# Side-chain choices in a minibinder for BolA

A helical isoleucine with arginines close by marks this site on BolA, a cell division protein from Pseudomonadota, placing a greasy surface beside positive charge. The binder is a helical miniprotein of 88 residues. All structures and binding effects described here are computed predictions, not laboratory measurements.

Target sequence: MQVKARIAEKLSAAFAPQSLNVEDESHRHEGHSGHRPGGESHFRVHIVSEAFRGKSRIERHRMVNQILSAELAGGVHALAIHASAPGEPTAS

Starting binder: NSPAAVRVIDEVEKLGEKLAERFPPPINKKLWDLLGKAEKNPISQTVVRKLQQLLAMMKEPHLDLPAIDRLIRELMRDVTREEAAANQ

Computed backbone of the complex, before any changes:
């Protein structure tokens, strides 16, 4: 299973999100010593879920990282996490 | 937590998010674990001062990753010790 697909599957199961977008951003880091063949090392996650309501930004980050701990221990070098509850204002 | 503690935690959080791609994954994990504990438990003036030191190191144009890692580990030990003492 591709890493992107596994990330999406795990986040969907854990948070039942209203909205989920997982972007592979590895192309922005080509030539870096940590680059691996086939990409899938850097991801941007946009996730909207009621599970994040009342949670601080720090707690939301930790919640997502906990679900994806195996991926972060493996080939995923960095996650950019944008987590919100439905109806929350987004930073412009 | 004190106003100084709230401010330094917020500043480290914001800068840590901007620097996430520049830190190795183990350092990122330790940083976010540290922030989670510091946010949820009152921290001492000693910890606040060390977080201010961490923030200053993170603001440098060239990141001294070994030193940052060492300070984060020191901070985690301090916060954990203070948490245990508070729960006596």
């Amino acid at each position: 299973m591709q890493v992107k697909a596994r990330i999406a599957e795990k986040l969907s199961a854990a948070f039942a999100p209203q909205s989920l977008n997982v972007e592979d951003e590895s192309h922005r880091h080509e030539g870096h010593s940590g680059h691996r063949p086939g990409g899938e090392s850097h991801f941007r996650v946009h996730i909207v879920s009621e599970a994040f309501r009342g949670k601080s930004r720090i707690e939301r980050h930790r919640m997502v990282n906990q679900i994806l701990s195996a991926e972060l221990a493996g080939g995923v070098h960095a996650l950019a996490i944008h987590a919100s509850a439905p109806g929350e204002p987004t930073a412009s | 937590n004190s106003p100084a503690a709230v401010r330094v935690i917020d500043e480290v959080e914001k800068l840590g998010e901007k620097l996430a791609e520049r830190f190795p994954p183990p350092i990122n994990k330790k940083l976010w674990d540290l922030l989670g504990k510091a946010e949820k438990n009152p921290i001492s003036q000693t910890v606040v001062r060390k977080l201010q030191q961490l923030l200053a190191m993170m603001k440098e144009p060239h990141l001294d990753l070994p030193a940052i890692d060492r300070l984060i580990r020191e901070l985690m030990r301090d916060v954990t010790r203070e948490e245990a003492a508070a729960n006596q």

Each round edits the template, the best binder so far.

## p.Glu21Leu/p.Pro25Ala

Q: What follows from p.Glu21Leu/p.Pro25Ala, in the binder's first and second helices?

A: Predicted binding is much stronger, and both edits enter the template. Binder Glu21 hydrogen-bonds to target His29 but lies near the like-charged Glu25. Leucine nestles against both and reaches target Ala78, Leu79 and Ala80. Binder Pro25 rests on target His77, whereas alanine makes a backbone hydrogen bond with it and meets target Leu72. Relieved repulsion and a freed backbone amide may both contribute.

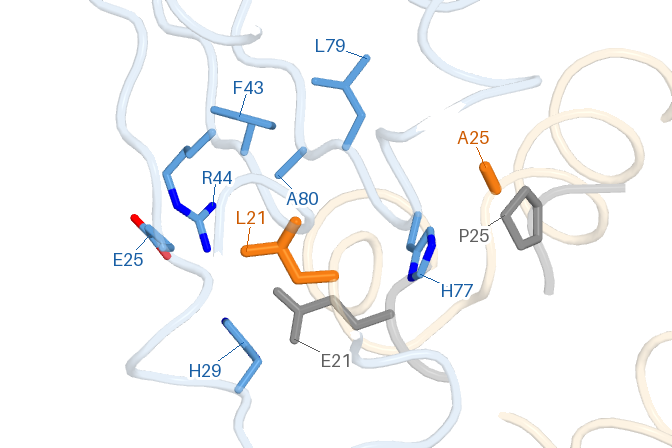
Edits p.Glu21Leu/p.Pro25Ala, old side chains gray and new orange, with target residues including Glu25, His29 and His77 in blue. In every panel, a dashed line is a polar contact in that particular model; the text follows the consensus of the predictions, so the two can differ.

## p.Leu21Phe/p.Asp33Gln/p.Leu65Ser

Q: How does p.Leu21Phe/p.Asp33Gln/p.Leu65Ser, spanning three helices, fare?

A: The calculation strongly disfavors it and cannot place the binder reliably. The edits enlarge binder residue 21, remove the charge pairing binder Asp33 with target Arg62, and make a fourth-helix position outside the interface polar. Their effects cannot be separated.

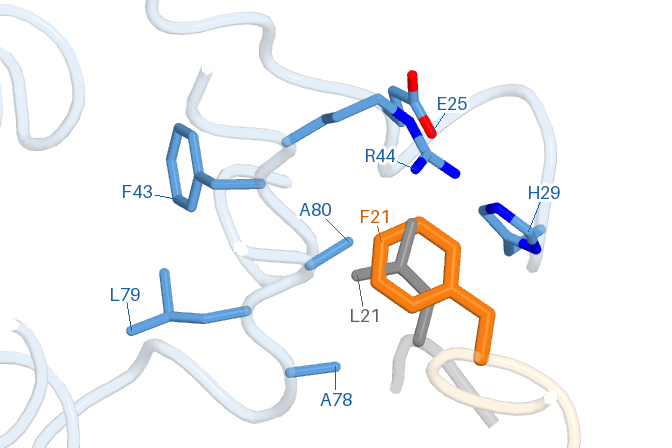
The p.Leu21Phe site with target Glu25, His29 and Ala80.

## p.Leu21Pro

Q: What does p.Leu21Pro do late in the first helix?

A: It is predicted to destabilize the complex greatly. Proline keeps only target His29, losing Glu25 and the Ala78 to Ala80 strand. Its ring probably lacks leucine's reach and may distort the helix.

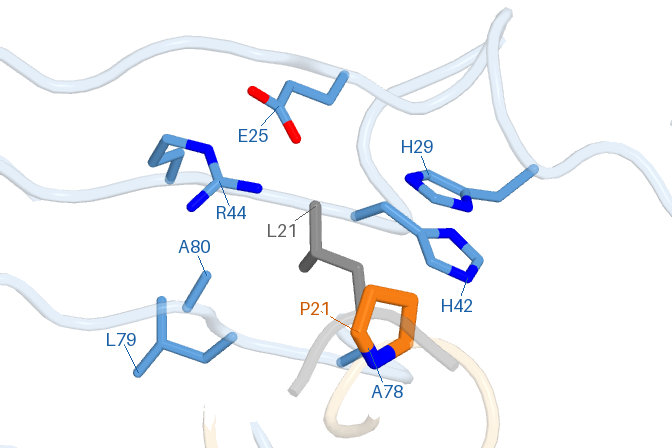
Edit p.Leu21Pro with target His29, Ala78 and Ala80.

## p.Glu13Leu/p.Asp33Thr/p.Lys40Ile

Q: What happens when p.Glu13Leu/p.Asp33Thr/p.Lys40Ile removes charges from the first two helices?

A: Predicted affinity is far lower. Binder Leu13 still lies against target Arg57 and Ile58, but the salt bridges from binder positions 13 and 33 to target Arg57 and Arg62 vanish. Neither Thr33 nor Ile40 of the binder finds a lasting partner. Lost charge pairing is a plausible cause.

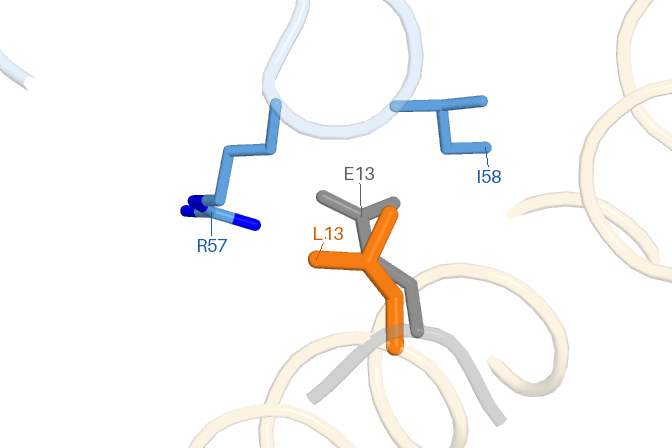
Edit p.Glu13Leu beside target Arg57 and Ile58.

## p.Glu13Val/p.Trp32Asp/p.Asp33Glu

Q: How does the complex respond to p.Glu13Val/p.Trp32Asp/p.Asp33Glu, in the same helices?

A: Predicted binding is much weaker, and the binder's placement is uncertain. In the template, binder Trp32 covers target Ile58 and His61, while binder Glu13 pairs with target Arg57. Aspartate lacks the broad ring and valine the charge, so either loss could matter.

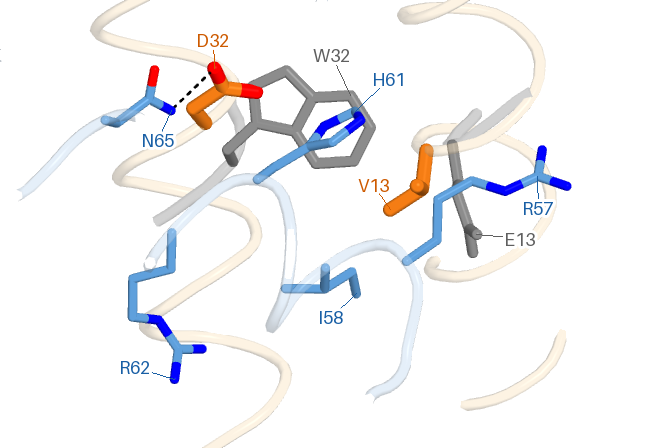
Edits p.Glu13Val/p.Trp32Asp with target Arg57, Ile58 and His61.

## p.Leu21Tyr/p.Asn28Tyr

Q: What comes of adding tyrosines to the first two helices through p.Leu21Tyr/p.Asn28Tyr?

A: The pair is predicted to diminish binding sharply. Binder Tyr21 gains hydrogen bonds to target Glu25 and the Phe43 backbone but leaves Leu79, and binder Ala20 loses target Ala80. Binder residue 28 only grazes the target, before and after. Added bulk may outweigh the new bonds.

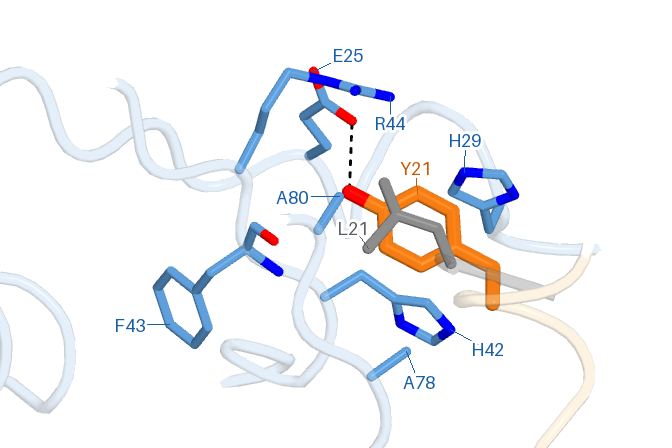
Edit p.Leu21Tyr among target Glu25, His42 and Phe43.

## p.Leu35Met

Q: What is the effect of p.Leu35Met in the second helix?

A: Predicted affinity is much lower. Leucine sits against target Ile58, which methionine merely brushes. Binder Ala25 also loses target Leu72, and binder Glu39 its hydrogen bond to target Ser56. Leucine's branched shape may seat the helix better than a flexible chain does.

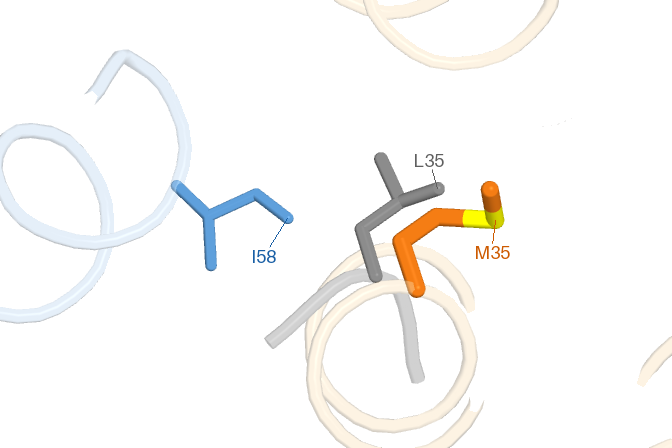
Edit p.Leu35Met beside target Ile58.

## p.Lys14Glu/p.Leu21Phe

Q: Where does the first-helix pair p.Lys14Glu/p.Leu21Phe lead?

A: It is disfavored by the calculation. Phenylalanine keeps leucine's partners and adds target His42 and Phe43. However, binder residue 14 loses its faint contact with target Arg57, and binder Glu17 its hydrogen bond to target His61. Wider contact need not mean better fit, though either edit could be responsible.

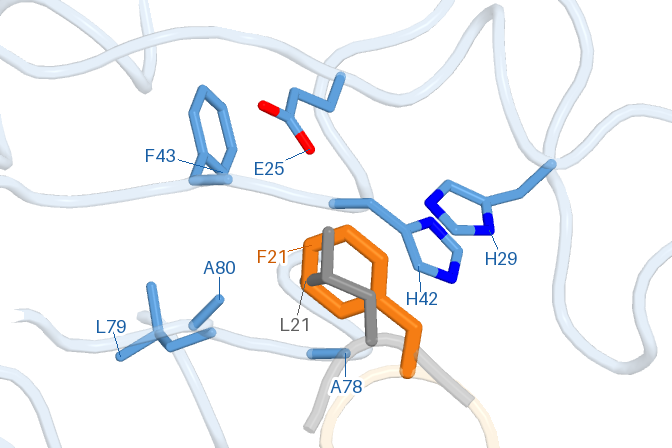
Edit p.Leu21Phe with target His29, His42 and Phe43.

## p.Glu13Trp/p.Arg22Leu/p.Gly36Gln

Q: How does p.Glu13Trp/p.Arg22Leu/p.Gly36Gln, across the first two helices, compare?

A: It is predicted to destabilize the complex severely, leaving no dependable arrangement. Tryptophan cannot keep the salt bridge to target Arg57, and glutamine may crowd target Ile58 and Arg62, which glycine just skims. Binder Arg22 has no stable target contact to lose.

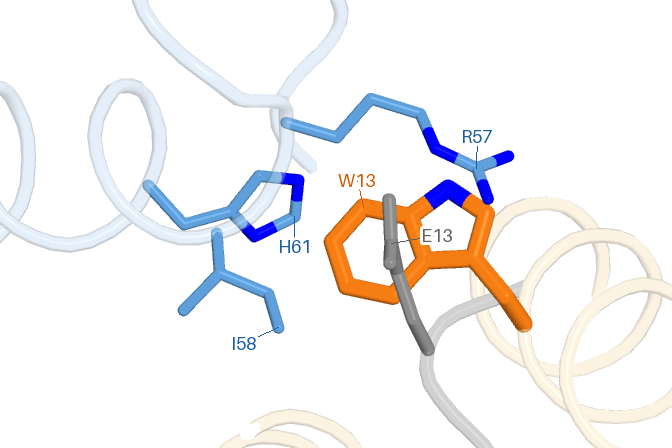
The p.Glu13Trp site with target Arg57, Ile58 and His61.

## p.Ala20Val/p.Leu21Asn

Q: What results from the adjacent first-helix edits p.Ala20Val/p.Leu21Asn?

A: Predicted binding is weaker. Valine retains alanine's contact with target Ala80, but asparagine trades all of leucine's partners for target His42. It may be too short and polar to fill this spot, although valine's share is unknown.

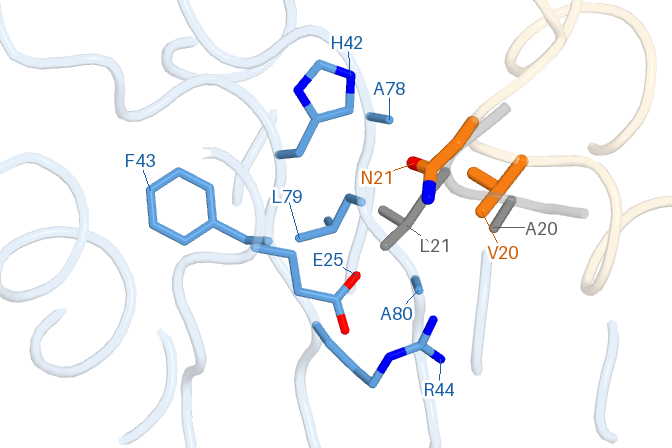
Edits p.Ala20Val/p.Leu21Asn with target His42 and Ala80.

## p.Ala20Gly

Q: What does removing a methyl group through p.Ala20Gly do?

A: The edit is predicted to diminish binding. Alanine leans on target Ala80, while glycine only grazes target Leu79. Lost packing and a floppier first helix are both reasonable explanations.

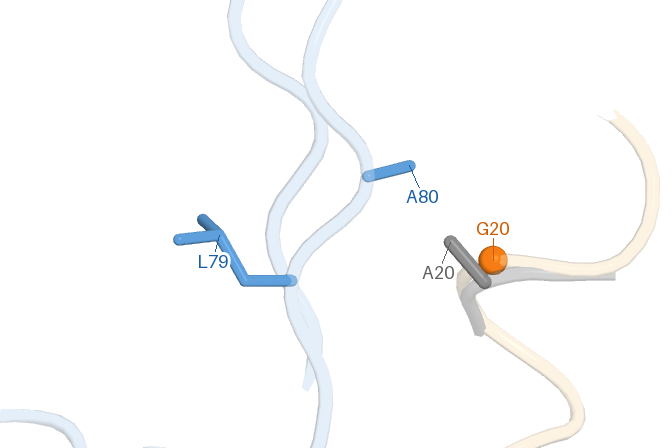
Edit p.Ala20Gly beside target Leu79 and Ala80.

## p.Trp32Arg/p.Glu39Phe/p.Leu65Gly

Q: How does p.Trp32Arg/p.Glu39Phe/p.Leu65Gly, in the second and fourth helices, fare?

A: It is heavily disfavored by the calculation, with no trustworthy bound structure. Arginine replaces the ring covering target Ile58 and His61, bringing positive charge to an already basic helix. Phenylalanine cannot hydrogen-bond to target Ser56, and glycine may loosen the binder's fold. Any of these could contribute.

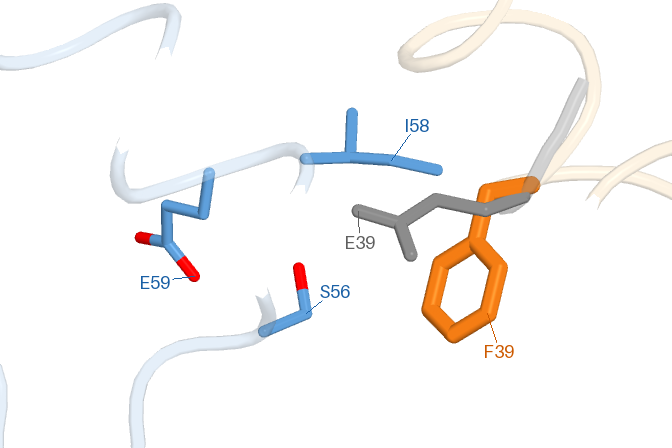
Edit p.Glu39Phe, superimposed on the template's pose, with target Ser56, Ile58 and Glu59.

## p.Pro24Ser/p.Glu39Leu

Q: What follows from p.Pro24Ser/p.Glu39Leu, in the connecting loop and second helix?

A: Predicted affinity is lower. Serine, like proline, scarcely reaches target His77. Leucine keeps glutamate's contact with target Ile58 but forfeits the hydrogen bond to Ser56. A more flexible loop may be costly, but the contacts do not settle the cause.

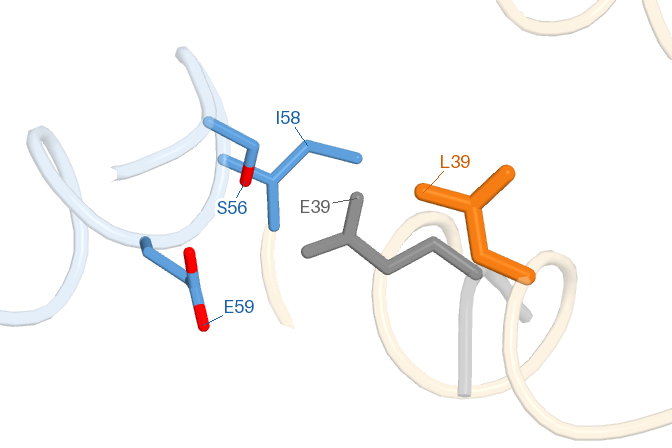
Edit p.Glu39Leu with target Ser56, Ile58 and Glu59.

## p.Lys29Val

Q: What is the effect of p.Lys29Val in the second helix?

A: It is predicted to boost binding greatly and joins the template. Lysine has no lasting target partner, whereas valine lightly meets target Asn65 and Leu72. Binder Glu17 loses its hydrogen bond to target His61. A compact nonpolar group plausibly suits the nearby leucine, but such faint contacts hardly explain so large a gain.

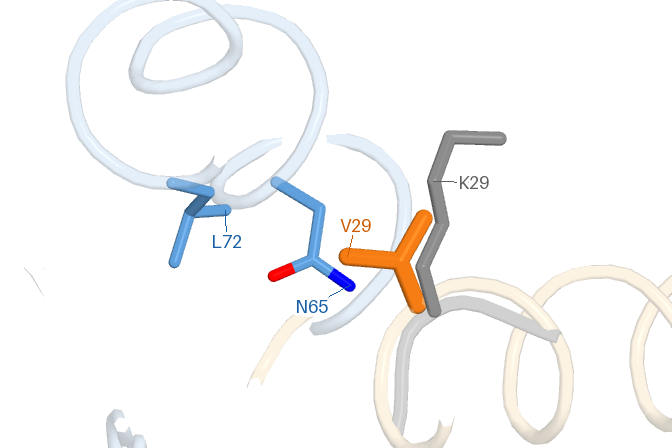
Edit p.Lys29Val near target Asn65 and Leu72.

## p.Lys37Glu

Q: What does the second-helix charge reversal p.Lys37Glu do?

A: Predicted binding is essentially unchanged, so the template keeps lysine. Glutamate turns a glancing contact with target Arg62 into a salt bridge. Binder Asp33 already pairs with that arginine, so another acid may add little.

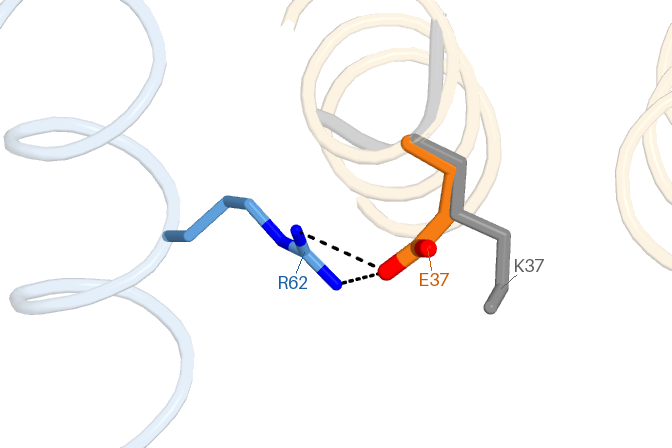
Edit p.Lys37Glu beside target Arg62.

## p.Glu17Val/p.Phe23Ile/p.Glu39Met

Q: Where does p.Glu17Val/p.Phe23Ile/p.Glu39Met, spanning the first helix, loop and second helix, lead?

A: The set is predicted to stabilize the complex and is carried forward. Binder residue 17 shifts from target His61 to Arg57, while binder residue 23 still skims target His77 and Ala78. Methionine keeps target Ile58 without the Ser56 hydrogen bond, and binder Val29 settles onto target Leu72. Better nonpolar packing may be responsible, but no single edit can be credited.

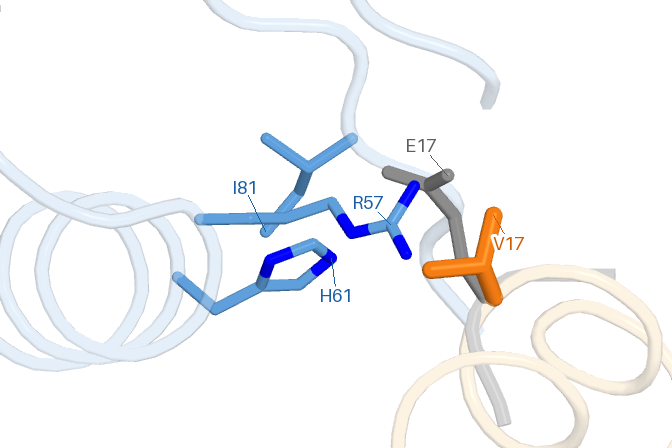
Edit p.Glu17Val with target Arg57, His61 and Ile81.

## p.Leu21Gln

Q: How does p.Leu21Gln, placing an amide in the first helix, compare?

A: Predicted affinity is about the same, and leucine stays. Glutamine retains target His29 and Ala80, gives up Ala78 and Leu79, and hydrogen-bonds to target Glu25 and the Phe43 backbone. These bonds may offset the lost packing.

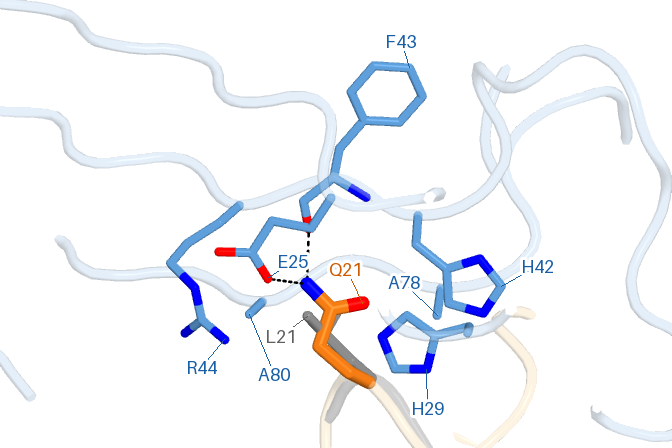
Edit p.Leu21Gln among target Glu25, His29 and Phe43.

## What BolA wants from a binder

The best design overall carries p.Glu17Val/p.Glu21Leu/p.Phe23Ile/p.Pro25Ala/p.Lys29Val/p.Glu39Met. Its interface is confidently modelled, and its predicted binding is far stronger than the starting binder's.

Final binder: NSPAAVRVIDEVEKLGVKLALRIPAPINVKLWDLLGKAMKNPISQTVVRKLQQLLAMMKEPHLDLPAIDRLIRELMRDVTREEAAANQ

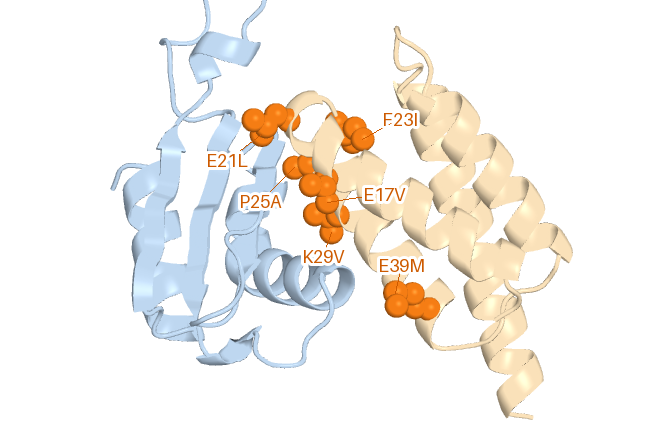
The final complex, with the target pale blue, the binder pale orange and side chains that differ from the start as orange spheres.

The predictions favor nonpolar cover for target Ile58, supplied by binder Trp32, Leu35 and Met39, with acids at binder positions 13 and 33 pairing with target Arg57 and Arg62. At binder position 21 they prefer a medium-sized, uncharged side chain, leucine or glutamine, reaching target Glu25, His29 and Ala80. Small nonpolar binder residues complete the interface: Val17 against target Arg57, Ala20 against target Ala80, and Ala25 and Val29 against target Leu72, with Ala25 also bonding to the target's His77 backbone.

The calculation disfavors glycine at binder position 20, proline at 21 and methionine at 35. Combined edits also suggest avoiding an acid, asparagine or aromatic ring at 21, and avoiding the loss of binder Glu13, Trp32 or Asp33.